# Designing an antibody Fv against a HEPN domain protein

The target is a HEPN domain-containing protein from the TACK group of archaea. Its site is mostly helical, mixing tyrosines with lysines and glutamates.

Target sequence: MLDYNEFDRWFKSAKLTLESAKHDVSGGFYNWACFKSQQAAEFAVKAYFYGIGQPKTGHTISSLLNLLNAPQDLIDKAKYLDKLYVPTRYPDVWEEETPAYYYTKKEAEEAIKYAEEIIKYVEELWRMLSQKEKEREER

Starting Fv: VH: DVQLQESGPGLVKPSQSLSLTCSVTGYSISSGVNWNWIRQFPGNKLEWMGYIFLPDNTYYNPSLKNRVSITRDTSKNQFFLKLNSVTAEDTARYYCTRRGPPTMYWGQGTLVTVSA VL: DIVMTQSQKFMSTSVGDRVSITCKASQNVYKMVAWYQQKPGQSPKLLIYSASNRYTGVPDRFTGSGSGTDFTLTINNMKSEDLADYFCQQLADPPLTFGAGTKLELK

Residues are numbered sequentially along each chain, and binder residues are marked heavy or light. All structures and binding changes here come from computation, and none has been checked by measurement.

Initially, CDR-H2 lies against target Y80, K83, E107 and E110, CDR-H3 meets target Y102, and CDR-L3 faces target K105 and K106. Each step edits the best design so far and is compared with it.

Step 1. The heavy D56G variant shows far poorer predicted binding and is dropped. This CDR-H2 aspartate has no stable target contact, so contacts do not explain why the variant cannot be placed reliably. Glycine may loosen the loop.

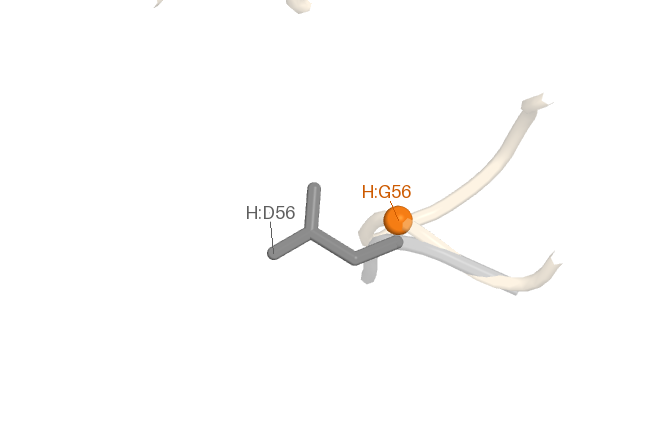
Heavy D56G, with no target residue near enough to draw; close-ups show old side chains in gray, new ones in orange and target residues in blue. Each close-up shows one of several predicted models, with close polar atoms joined by dashes; the discussion ignores those that don't recur across predictions.

Step 2. Light D93N on the target: a large predicted impairment. The CDR-L3 aspartate rests against target K105, while the asparagine variant has no dependable placement. The two side chains are similar in size, suggesting that negative charge matters beside the target's lysines. Aspartate stays.

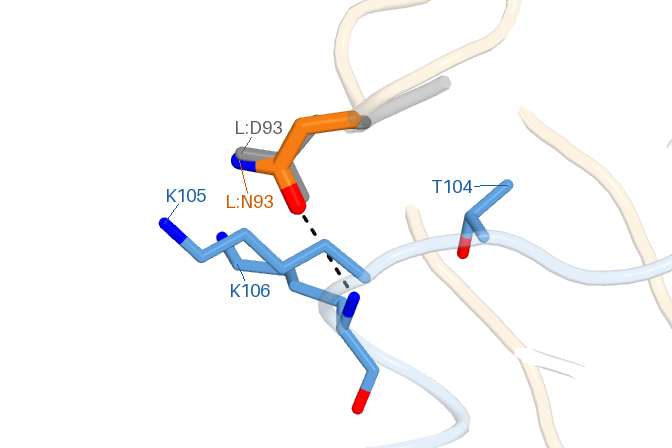
Light D93N beside target T104, K105 and K106.

Step 3. In this binder, heavy P101T sharply reduces modelled binding. The CDR-H3 proline lies against target W94; with threonine, the complex becomes uncertain. Proline may both brace the loop and offer the tryptophan a nonpolar surface. The edit is discarded.

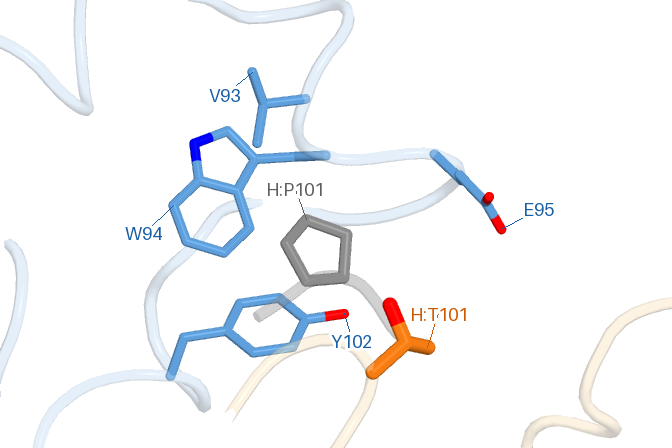
Heavy P101T, overlaid on the earlier pose, near target W94 and Y102.

Step 4. Flag on heavy P55T: a predicted affinity gain. In CDR-H2, proline's contact with target Y80 gives way to threonine's contacts with target K79 and K83. A less constrained backbone may let the loop settle better along this helix. The edit is carried forward.

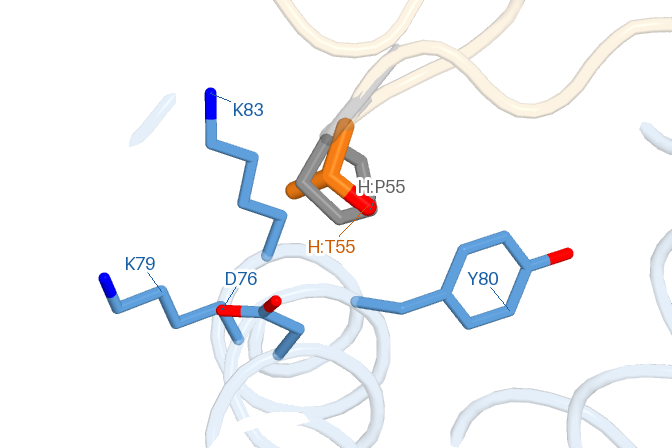
Heavy P55T near target K79, Y80 and K83.

Step 5. Once light D93N is applied to this updated design, the binder is expected to hold the target far more loosely. The aspartate now makes a salt bridge with target K106 as well as touching K105. Neutral asparagine cannot form that bridge, which may be why it again yields no reliable complex. Aspartate remains.

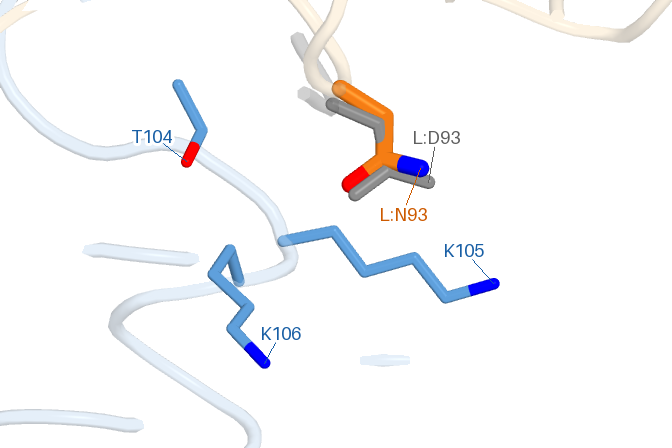
Light D93N with target T104, K105 and K106.

Step 6. Heavy T55I with light L96G appears to impair computed binding severely. Isoleucine removes a hydroxyl beside target K79 and K83, while glycine removes a CDR-L3 side chain that only grazes target T104 but may support the loop. The new contacts are uncertain, and neither edit can be blamed alone. Both are dropped.

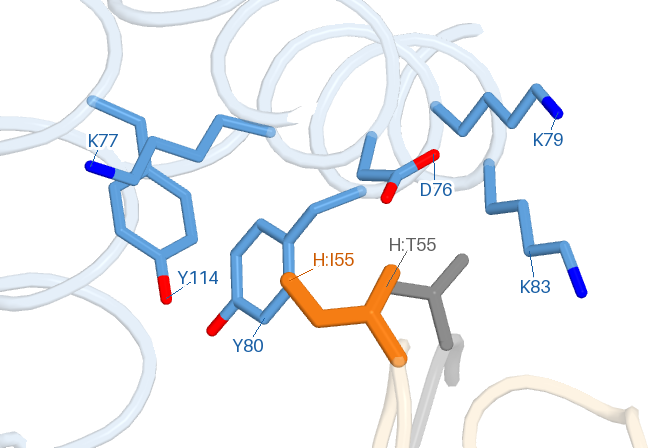
Heavy T55I near target K79, Y80 and K83.

Step 7. The heavy G32W variant shows poorer predicted binding. The CDR-H1 glycine has no lasting contact, whereas tryptophan reaches target P87, V93 and W94. Although further contacts appear elsewhere, heavy F53 loses target Y103, heavy L54 loses target L84, and light N53 loses its hydrogen bond to target E97. The bulky ring may gain its contacts by shifting the existing interface. Glycine stays.

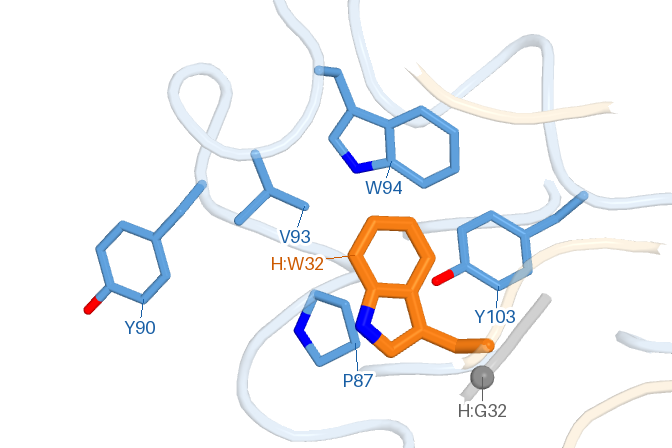
Heavy G32W near target P87, V93 and W94.

Step 8. Heavy F53L on the target: a large computed impairment. This CDR-H2 phenylalanine nestles among target Y80, Y103 and E107. Leucine gives no trustworthy pose; it is still hydrophobic, but probably cannot replace a broad, flat ring against the tyrosines. The edit is rejected.

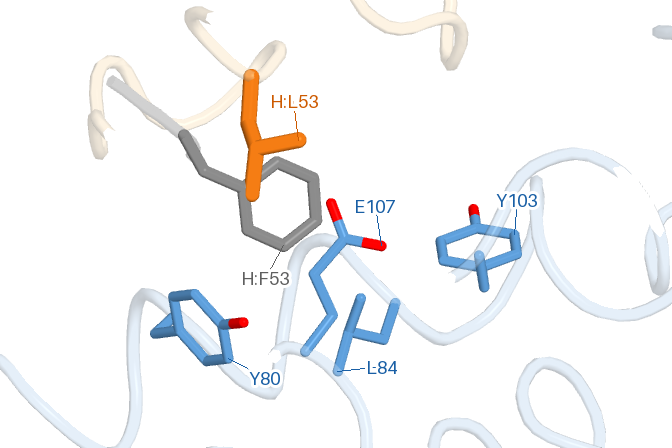
Heavy F53L among target Y80, L84, Y103 and E107.

Step 9. In this binder, heavy F53V greatly reduces predicted binding. Valine is shorter still and presumably cannot span target Y80, Y103 and E107. The placement is again uncertain, and phenylalanine is retained.

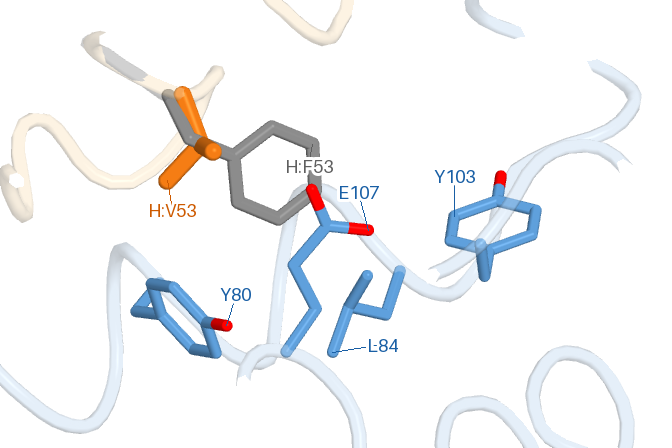
Heavy F53V, overlaid on the earlier pose, among target Y80, L84, Y103 and E107.

Step 10. Flag on light A92D with light P94V: a modelled affinity gain. In CDR-L3, light D92 keeps the backbone hydrogen bond to target K105 and adds packing and a hydrogen bond with target Y30. Light V94 still touches target K106, but gives up proline's backbone hydrogen bond to it and the contact with target T104. Elsewhere, heavy F53 gains target L84 as heavy L54 loses it. A carboxylate suits a tyrosine hydroxyl, though neither edit is tested alone. Both are carried forward.

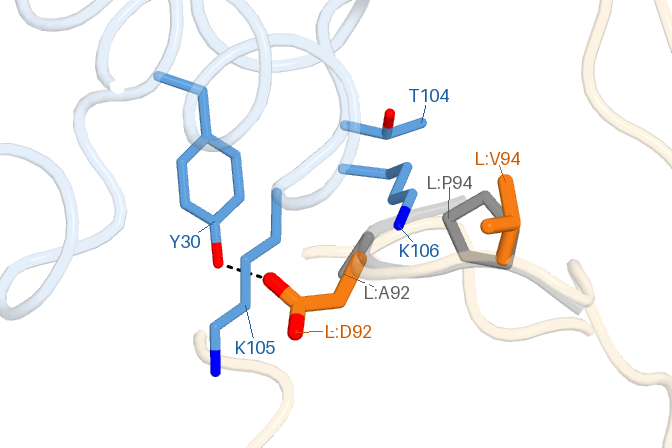
Light A92D and P94V beside target Y30, T104, K105 and K106.

Step 11. Once heavy F53L and light M32N are introduced, the binder is predicted to bind far more loosely. Of phenylalanine's partners, target Y80, L84, Y103 and E107, leucine keeps only Y80. In CDR-L1, methionine covers target Y30, A100 and Y101, while the shorter, polar asparagine just brushes target Y30. Heavy F53L already fares badly alone, so the cost of light M32N is unclear. Neither is kept.

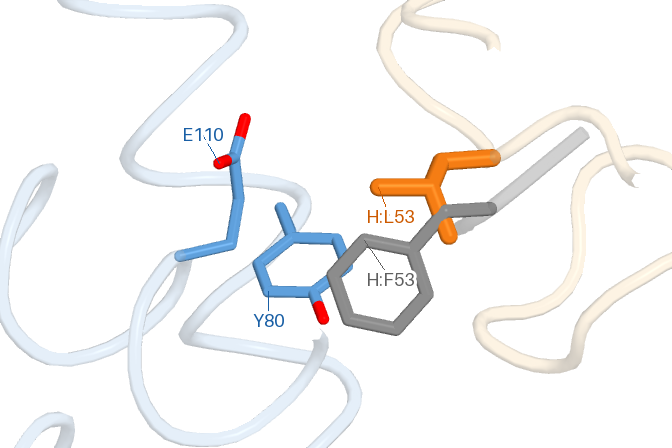
Heavy F53L, with the old binder overlaid on the new pose, near target Y80 and E110.

Step 12. Light Y30A appears to impair modelled binding. This CDR-L1 tyrosine lies over target G27 and G28 and hydrogen-bonds to the backbone of target S26; alanine holds none of these contacts. Glycines leave backbone exposed, which plausibly suits a flat ring with a polar tip. Tyrosine stays.

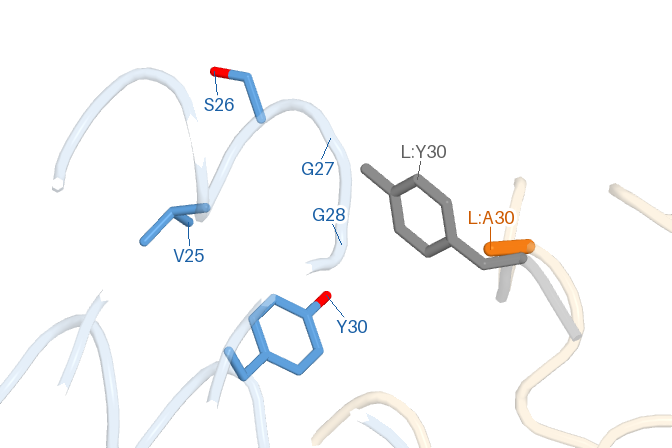
Light Y30A beside target S26, G27 and G28.

Step 13. The heavy L54K variant shows much poorer computed binding. The CDR-H2 leucine leans on target K83, whose long hydrocarbon stem can accept a nonpolar partner. A second lysine there may bring repulsion, though its position cannot be established. The edit is dropped.

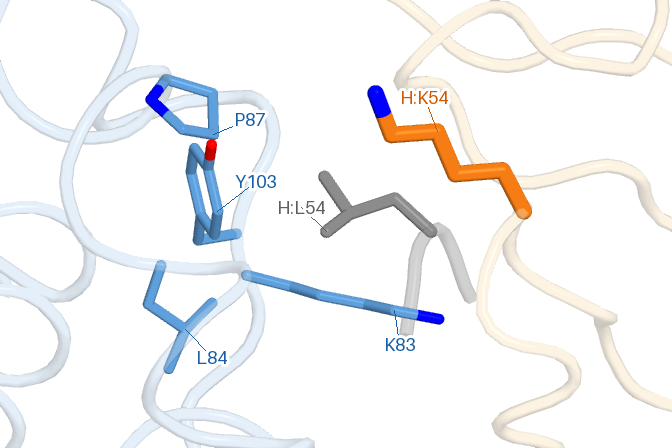
Heavy L54K, overlaid on the earlier pose, near target K83, L84, P87 and Y103.

Step 14. Heavy Y51D on the target: a severe predicted impairment. The CDR-H2 tyrosine touches and hydrogen-bonds to target T104 and E107; aspartate instead puts negative charge beside that glutamate. Heavy N57 also loses its hydrogen bond to target E110. A new salt bridge from heavy R99 to target E107 apparently cannot compensate, and tyrosine remains.

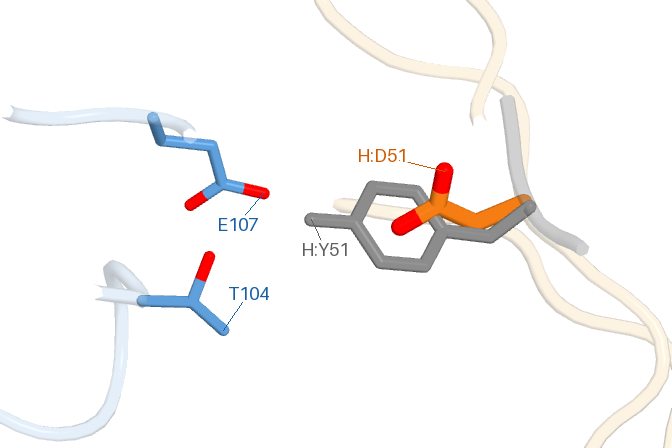
Heavy Y51D beside target T104 and E107.

Step 15. In this binder, heavy Y59R strongly reduces expected binding. This CDR-H2 tyrosine hydrogen-bonds to target Y80 and E110 and lies along target K106, E107 and E110. Arginine yields no convincing complex despite the nearby glutamates, perhaps because it lacks the ring and is repelled by target K106. It is discarded.

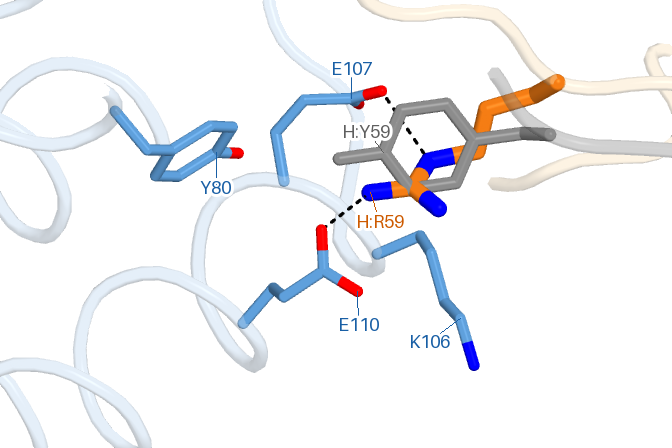
Heavy Y59R among target Y80, K106, E107 and E110.

Step 16. Flag on light D93S: a large predicted affinity loss. Here aspartate touches target K105 and hydrogen-bonds to the backbone of target K106. Serine, like asparagine, leaves the pose unresolved, suggesting that polarity without charge is insufficient. Aspartate is kept.

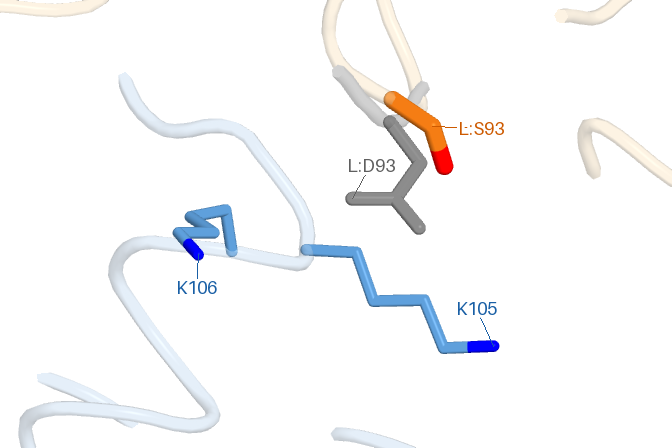
Light D93S beside target K105 and K106.

Step 17. Once heavy D56G is made in the best design so far, the binder is predicted to bind more tightly. Aspartate now has a salt bridge with target K83 and glycine makes no stable contact, so the contacts do not explain the gain. The reversal from step 1 may reflect different backbone preferences beside heavy T55 than beside proline, though the light chain has changed too. The edit is kept.

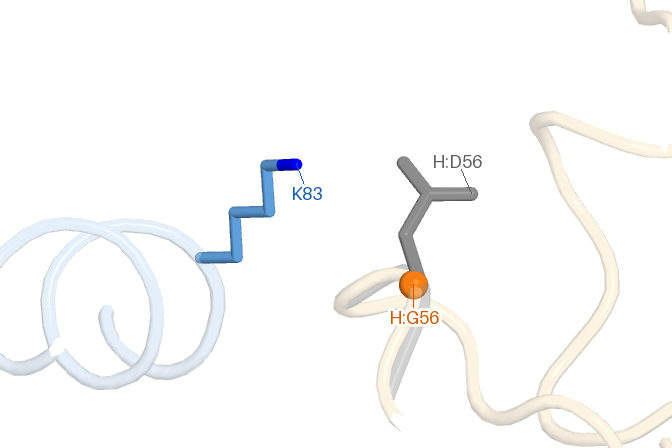
Heavy D56G beside target K83.

The best design overall carries heavy P55T and D56G with light A92D and P94V. Its predicted binding is far better than that of the starting Fv, and its interface is modelled with confidence.

Final Fv: VH: DVQLQESGPGLVKPSQSLSLTCSVTGYSISSGVNWNWIRQFPGNKLEWMGYIFLTGNTYYNPSLKNRVSITRDTSKNQFFLKLNSVTAEDTARYYCTRRGPPTMYWGQGTLVTVSA VL: DIVMTQSQKFMSTSVGDRVSITCKASQNVYKMVAWYQQKPGQSPKLLIYSASNRYTGVPDRFTGSGSGTDFTLTINNMKSEDLADYFCQQLDDVPLTFGAGTKLELK

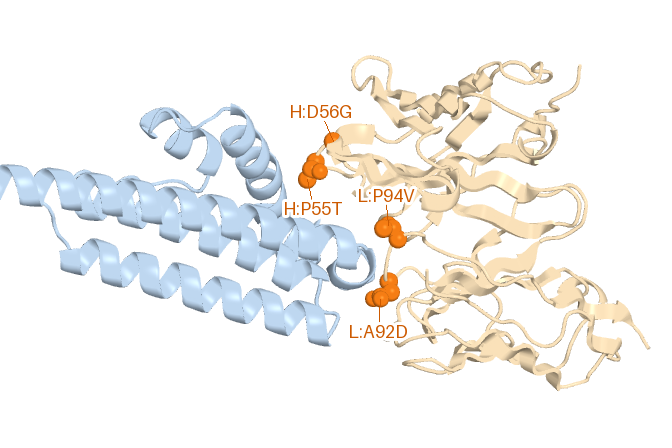
The final complex, with the target in pale blue, the binder in pale orange and side chains that differ from the start as orange spheres.

The predictions favor an aromatic core in CDR-H2: heavy F53 against target Y80, L84 and Y103, with heavy Y51 and Y59 hydrogen-bonding to target E107 and E110, respectively. Near target K83, they favor nonpolar heavy L54 and small, polar heavy T55, with heavy G56 helping only once the other retained edits are present. In CDR-H3, they prefer proline at heavy 101.

On the light chain, they favor the ring of light Y30 over the target's glycines, acidic light D93 beside target K105 and K106, and light D92 and V94 as a pair. They argue against shrinking the aromatics, neutralizing light D93, placing like charges beside target K83 or E107, and crowding heavy 32 with tryptophan.